# Mutating a minibinder against a DUF3806 domain-containing protein

The target was a DUF3806 domain-containing protein from Clostridia.

Target sequence: MGLFRKKQKDNPTALEMKSLAEKAVEHGKRFNYDFDYKRESIEELEEVLDKYEPATKKIYATDEEIWELSLIFGAYLGEVLLRTGLKHAGFVWVDENGIPILKKNEQTKVSPISKVFKRLKNGKEDNIKPFFDIGICIAQQESKFKIK

Starting binder sequence: MTRLEKIIEALKRFIDVEVIDQESENYVTFRATINGDTYTITLEIDDDGSLTVEFGDIMKVLKEENGWELIELFKRLKA

Computed backbone of the complex, before any changes:
Amino acid sequence: MGLFRKKQKDNPTALEMKSLAEKAVEHGKRFNYDFDYKRESIEELEEVLDKYEPATKKIYATDEEIWELSLIFGAYLGEVLLRTGLKHAGFVWVDENGIPILKKNEQTKVSPISKVFKRLKNGKEDNIKPFFDIGICIAQQESKFKIK
Amino acid sequence: MTRLEKIIEALKRFIDVEVIDQESENYVTFRATINGDTYTITLEIDDDGSLTVEFGDIMKVLKEENGWELIELFKRLKA
């Protein structure tokens, strides 16, 4: 049965995202949050991002350093999206032009890493909760079988 | 009315919509307020006539000319 797991490993982007999401769990523990991949943890993630924002605006994190945080926390956000509905709707991690995204097809794409980058660069106006809510609603719509 | 204006008017029937930027007949950015949350949305008619919606870091190409998928999405988000 190990050979069937090799076919699953043909998605190295998904494996990398799962690993980065675990780093987000470690960051959450430093702030006494239990990142458990349930949708309710998205509010805790927003609070953690709020704690990092002063450093990214004032002390000069470079865009590269902000991007590294975005990979970690965006991977976690994407993993919660997947578990909450996007996986069932057919979304998978893909690397698109050097940026990991959640993609159902060429017509439907969700970019949690870019979203976290904006949150860290711009502040609370880019709160991740509305983004998460739209993502779940899109997954619910994509699961609809009704014909117009 | 233009195609995008018809979609905006349909949305206004059940959610609070404020047009922010209407660069052309084929491009509009608007703000929707739903259950106390604010969403910034861009609608664009592509070269092939397809309607692309962006919710910031989410992109979806809609199949239907009248925006039924978008209207249903916002109704689901409001519920």

All structures and binding changes here were predicted by computation, not observed in experiments.

## Step 1: M59->E

Mutant: M59->E; predicted classification: affinity-reducing. In the starting design, the first template, binder M59 on strand 5 lay against target Q107 and K109 and formed a backbone hydrogen bond with K109. Glutamate kept that bond but lost the packing and formed no salt bridge with K109, suggesting that methionine's long nonpolar chain was more useful than a complementary charge. The template kept M59.

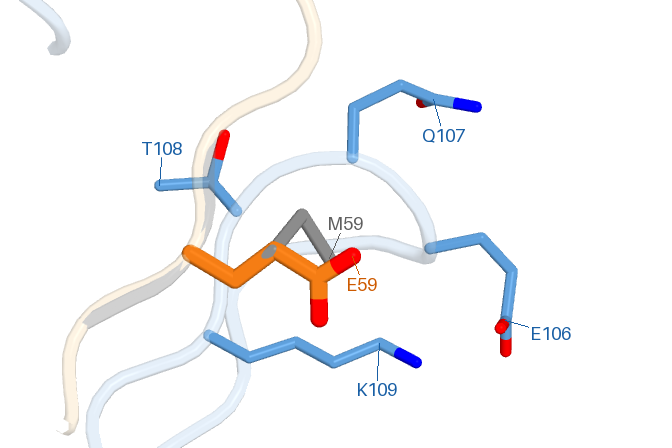
M59->E, with the old side chain in gray, the new one in orange, and target E106, Q107, T108 and K109 in blue. Each close-up shows one of several predicted models, with close polar atoms joined by dashes; the text counts only contacts that most of the models share.

## Step 2: Y39->M/I58->W

With Y39->M/I58->W, predicted binding went down sharply. Binder Y39 on strand 3 had touched target P130 and I134, whereas methionine reached only P130. On strand 5, I58 had sat against target V110, F131 and I134. Tryptophan lost I134, added L81, L86, F91, G135 and I138, and hydrogen-bonded to the F131 backbone. Elsewhere, binder D57 and R76 lost contact with target F131 and Q140, respectively. The large ring may have strained the fit despite its wider reach, but the two mutations' effects could not be separated. Neither was kept.

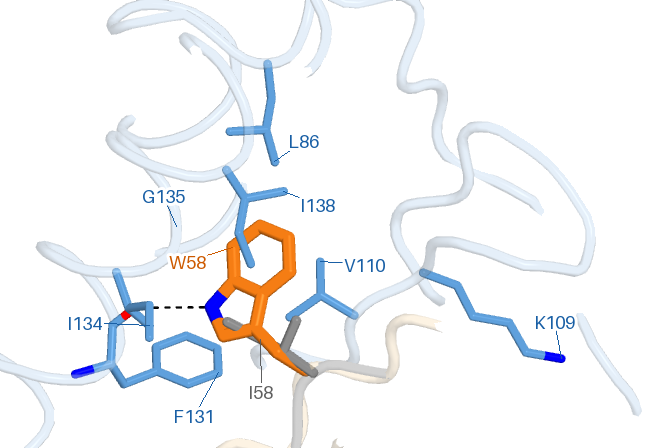
I58->W among target L86, V110, F131, I134, G135 and I138.

## Step 3: I58->G

I58->G appeared to impair modelled binding severely and was dropped. The binder could no longer be placed reliably on the target. Glycine has no side chain to cover target V110, F131 and I134, and it tends to destabilize strands, so either effect could have contributed.

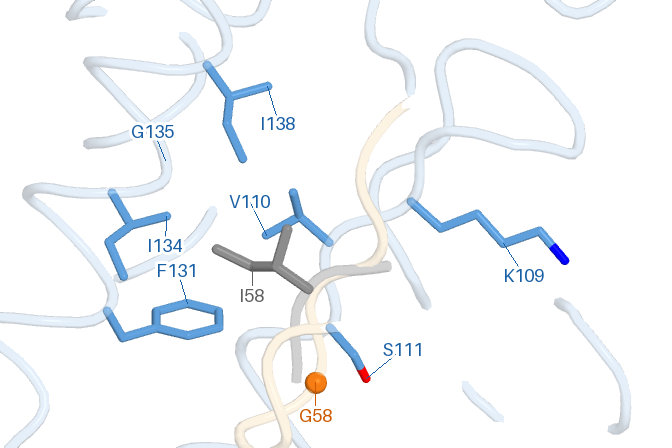
I58->G beside target V110, F131, I134 and I138.

## Step 4: K60->N

The K60->N variant was predicted to bind much worse. Binder K60 on strand 5 had formed a salt bridge with target E142. The shorter, neutral asparagine instead hydrogen-bonded to target T108 and touched I138, which apparently did not repay the loss. The template was unchanged.

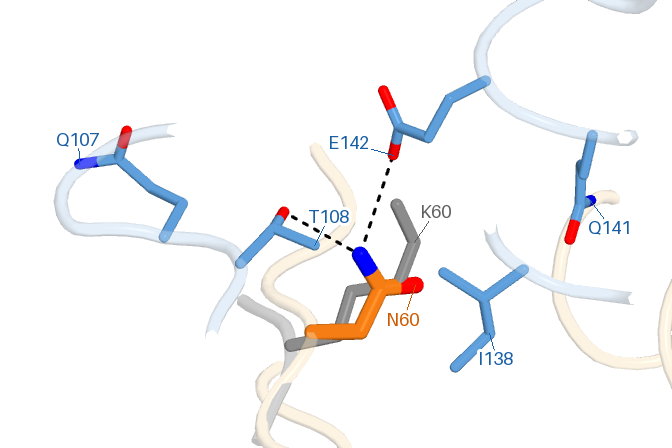
K60->N near target T108, I138, Q141 and E142.

## Step 5: Y39->F

Mutant: Y39->F; computed classification: affinity-reducing. Without the hydroxyl, the ring still rested on target P130 and I134, although binder R76 lost contact with target Q140. The local contacts did not explain the decline, and Y39 stayed.

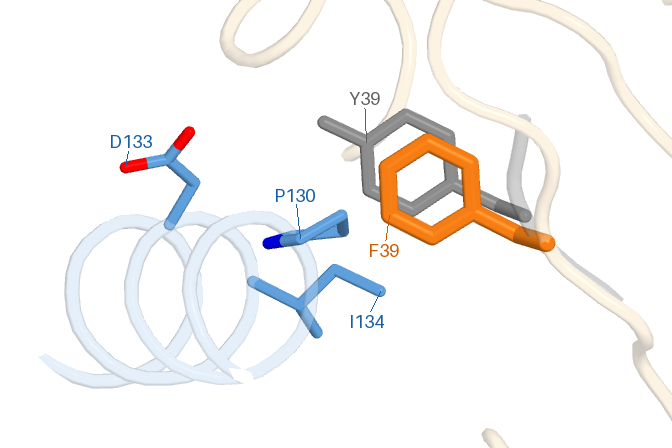
Y39->F next to target P130, D133 and I134.

## Step 6: L77->Y

Predicted binding fell steeply with L77->Y. On binder helix 2, leucine and tyrosine both met target D133, I134 and C137, while neighboring binder R76 lost its contact with target Q140. The larger, more polar ring may have fitted poorly between the helices, though the contacts gave little explanation for so large a drop. The mutation was discarded.

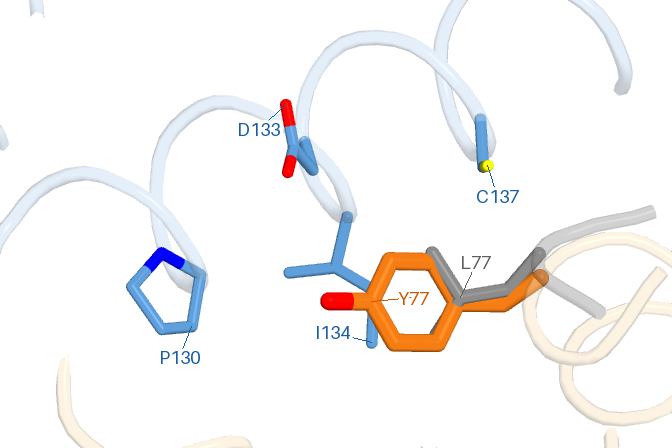
L77->Y alongside target P130, D133, I134 and C137.

## Step 7: D37->K

D37->K appeared to have essentially no effect on computed binding. Binder D37 on strand 3 had paired with target K129 while sitting near the like-charged D133. Lysine paired with D133 instead, and binder K63 gained a salt bridge to target E142. With both charges available on the target nearby, the reversal may simply have exchanged partners. The template retained D37.

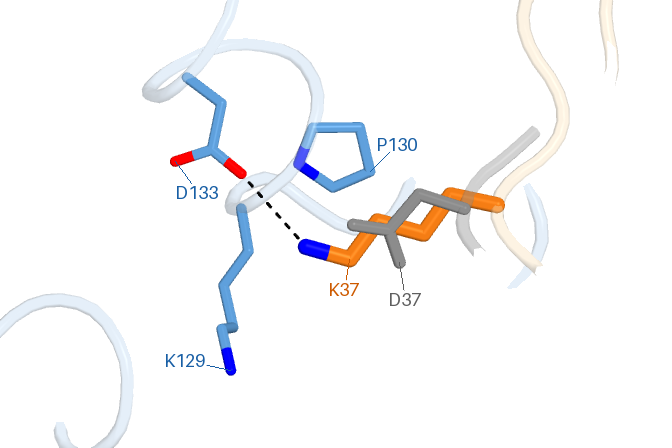
D37->K with target K129, P130 and D133.

## Step 8: K60->Q

The K60->Q variant bound much worse in the prediction and was set aside. Glutamine touched target I138 and still reached E142, but through a hydrogen bond in place of the salt bridge. Binder E69 also gained contact with target F145. As with asparagine, a neutral amide seemed to offer too little in exchange for the charge pair.

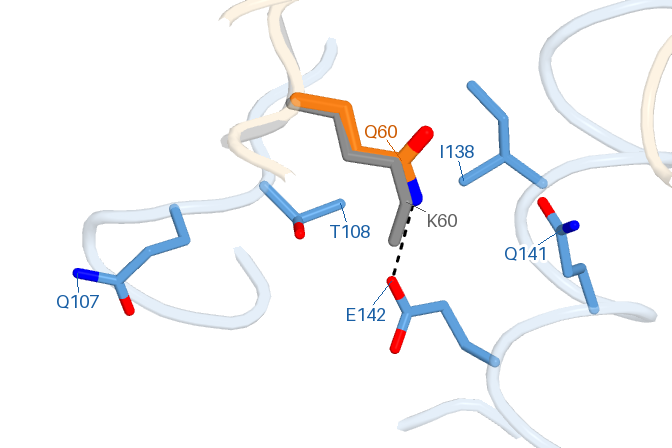
K60->Q near target T108, I138, Q141 and E142.

## Step 9: D57->P/M59->E

Mutant: D57->P/M59->E; predicted classification: strongly affinity-reducing. No dependable bound arrangement emerged. In the template, loop residue D57 made a backbone hydrogen bond with target S111 and a salt bridge with K118, and also touched S114, K115 and F131. Proline lacks both the charge and a backbone NH, and it constrains the loop. M59->E alone had cost less, so proline probably added to the damage, although it was not tested separately. Both mutations were dropped.

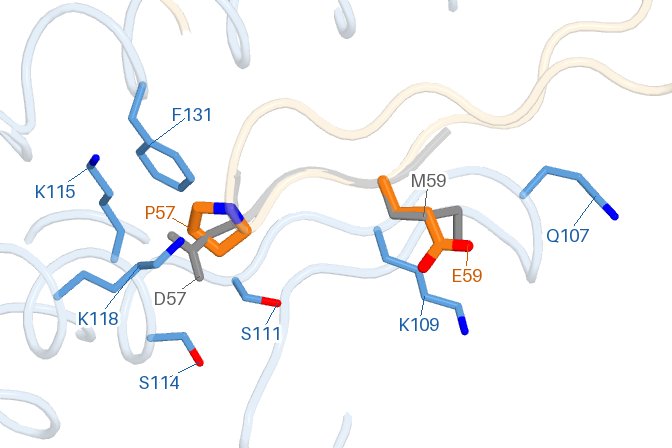
D57->P/M59->E with target Q107, K109, S111, S114, K115, K118 and F131.

## Step 10: V61->A

With V61->A, modelled binding went far down. Alanine on strand 5 preserved both the backbone hydrogen bond and the packing with target Q107. However, the binder shifted, and its R76 came away from target C137 and Q140. Valine's branched side chain favors strands and may have helped hold the binder in position. V61 remained in the template.

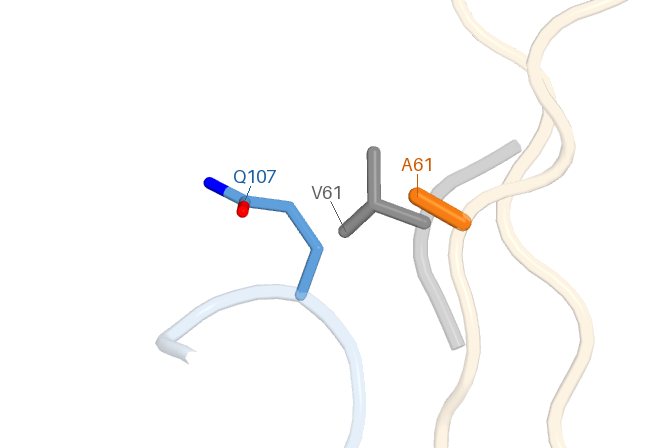
V61->A beside target Q107.

## Step 11: I58->M/R76->F

I58->M/R76->F appeared to weaken predicted binding greatly, and the binder's placement became uncertain. Flexible methionine replaced the branched isoleucine that had faced target V110, F131 and I134. On helix 2, a rigid nonpolar ring replaced the arginine that had lain along target C137 and Q140. Either mutation could have been responsible, and neither was carried forward.

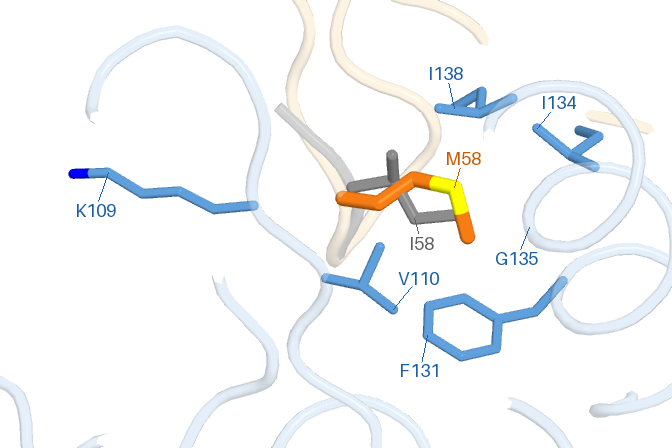
I58->M among target V110, F131, I134 and I138.

## Step 12: F55->W/E64->Y

The F55->W/E64->Y variant was computed to bind far worse. Both positions lay in binder loops. Tryptophan at 55 met target I134 and I138, just as phenylalanine had, while position 64 made no consistent target contact before or after. The contacts did not account for the loss or show which mutation caused it. The template stood.

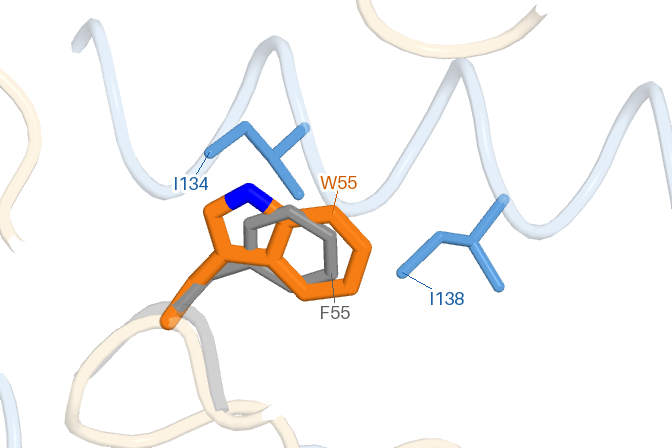
F55->W next to target I134 and I138.

## Step 13: K6->R/K60->Y

Mutant: K6->R/K60->Y; predicted classification: affinity-enhancing. Position 6 on binder helix 1 had no lasting target contact with either side chain. Tyrosine at 60 gave up the salt bridge but lay across target T108, I138 and E142 and hydrogen-bonded to Q141 and E142. Binder Y39 meanwhile lost contact with target I134.

A broad ring with a polar tip could supply more packing than either amide had while still hydrogen-bonding, which suggested that position 60 did not need a charge. K60->Y was therefore the likelier contributor, but no variant isolated it. The double mutant became the template.

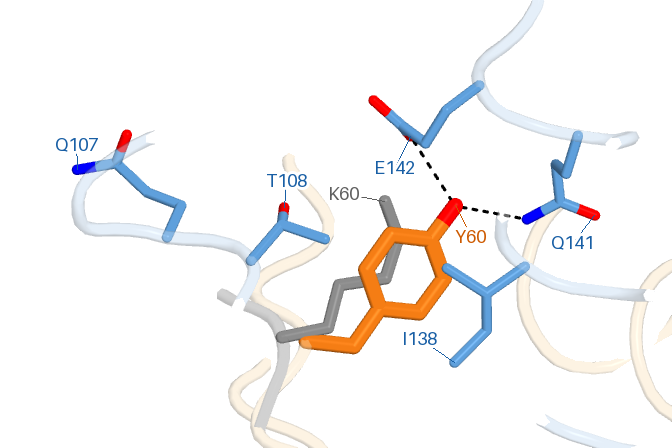
K60->Y with target Q107, T108, I138, Q141 and E142.

## Step 14: F30->I

On adding F30->I, predicted binding went up. Neither side chain at this site on binder strand 2 consistently touched the target, but binder Y39 regained its contact with target I134. The gain may have been indirect, through altered packing within the binder. The mutation joined K6->R/K60->Y in the template.

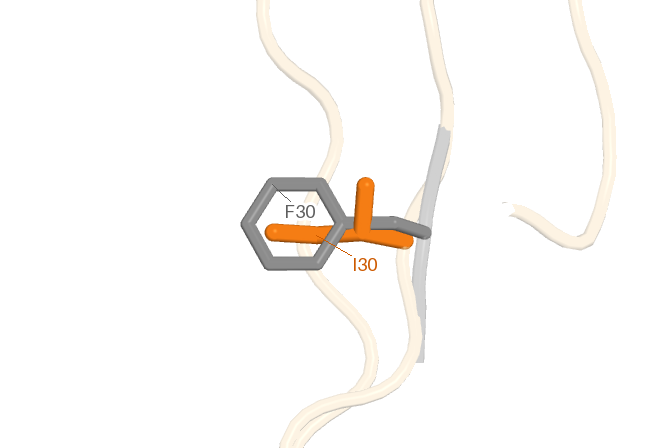
F30->I in the binder, with no target residue close enough to be drawn.

## Step 15: E69->R

E69->R appeared to leave modelled binding about the same. On binder helix 2, arginine kept the backbone hydrogen bond to target Q141, added packing against it, and formed a salt bridge with target E142. The cost of ordering and desolvating a long charged side chain may have offset these additions. The template kept E69.

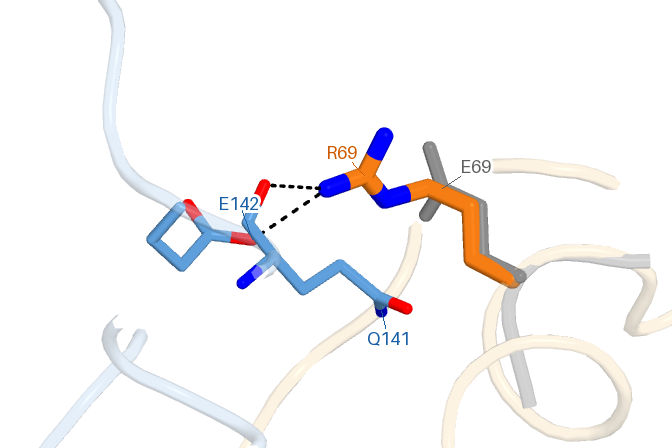
E69->R near target Q141 and E142.

## Step 16: I58->Y

The I58->Y variant was expected to bind much worse than the template. Isoleucine had contacted target V110 and F131, whereas tyrosine met S111 and S114 in a shifted complex. Binder D57 lost its contacts with those two serines, including the backbone hydrogen bond to S111, and binder M59 moved against target F131. The long, polar-tipped ring probably did not fit the space that isoleucine had occupied. It was not kept.

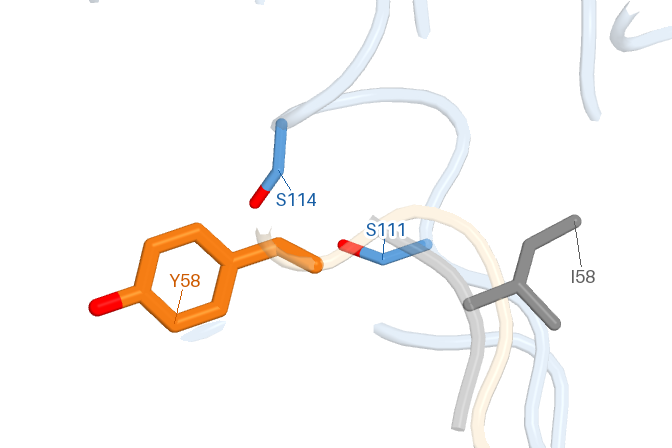
I58->Y near target S111 and S114, with the old binder laid onto the new pose.

## The final design and what the predictions favored

The best design was the template from step 14, K6->R/F30->I/K60->Y. It was predicted to bind better than the starting design, with a confidently modelled interface.

Final binder sequence: MTRLERIIEALKRFIDVEVIDQESENYVTIRATINGDTYTITLEIDDDGSLTVEFGDIMYVLKEENGWELIELFKRLKA

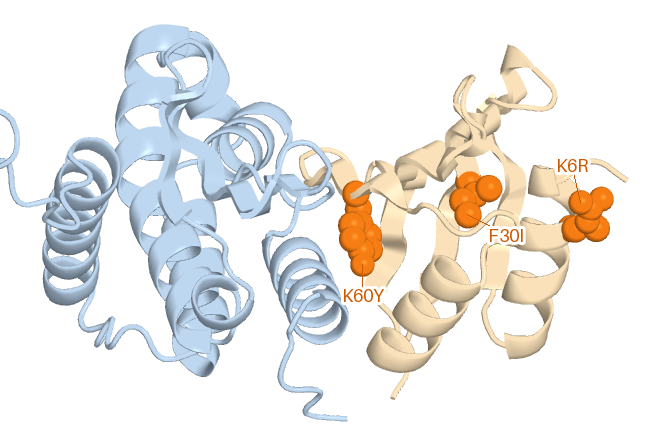
The final complex, with the target in pale blue, the binder in pale orange and the side chains changed by K6->R/F30->I/K60->Y as orange spheres.

The predictions favored a binder that paired its backbone at D57, M59 and V61 with target S111, K109 and Q107. Along that stretch, they preferred aspartate at 57 facing target K118, a branched hydrophobic isoleucine at 58 against target V110 and F131, a long nonpolar methionine at 59, and valine at 61. At 60, the best design used tyrosine, introduced together with R6, to combine packing with hydrogen bonds to target Q141 and E142.

Binder Y39, F55, L73 and L77 covered the largely hydrophobic target surface of P130, I134, C137 and I138, with binder R76 reaching target Q140 and Q141. Tyrosine was favored over phenylalanine at 39, and leucine over tyrosine at 77. Away from the interface, isoleucine was preferred at 30.

The predictions argued against glycine or tyrosine at 58, glutamate at 59, amides at 60 and alanine at 61. Tryptophan or methionine at 58, tryptophan at 55, proline at 57, tyrosine at 64 and phenylalanine at 76 occurred only in double mutants, all of which fared badly. Charge reversals at 37 and 69 made new salt bridges without a clear predicted gain.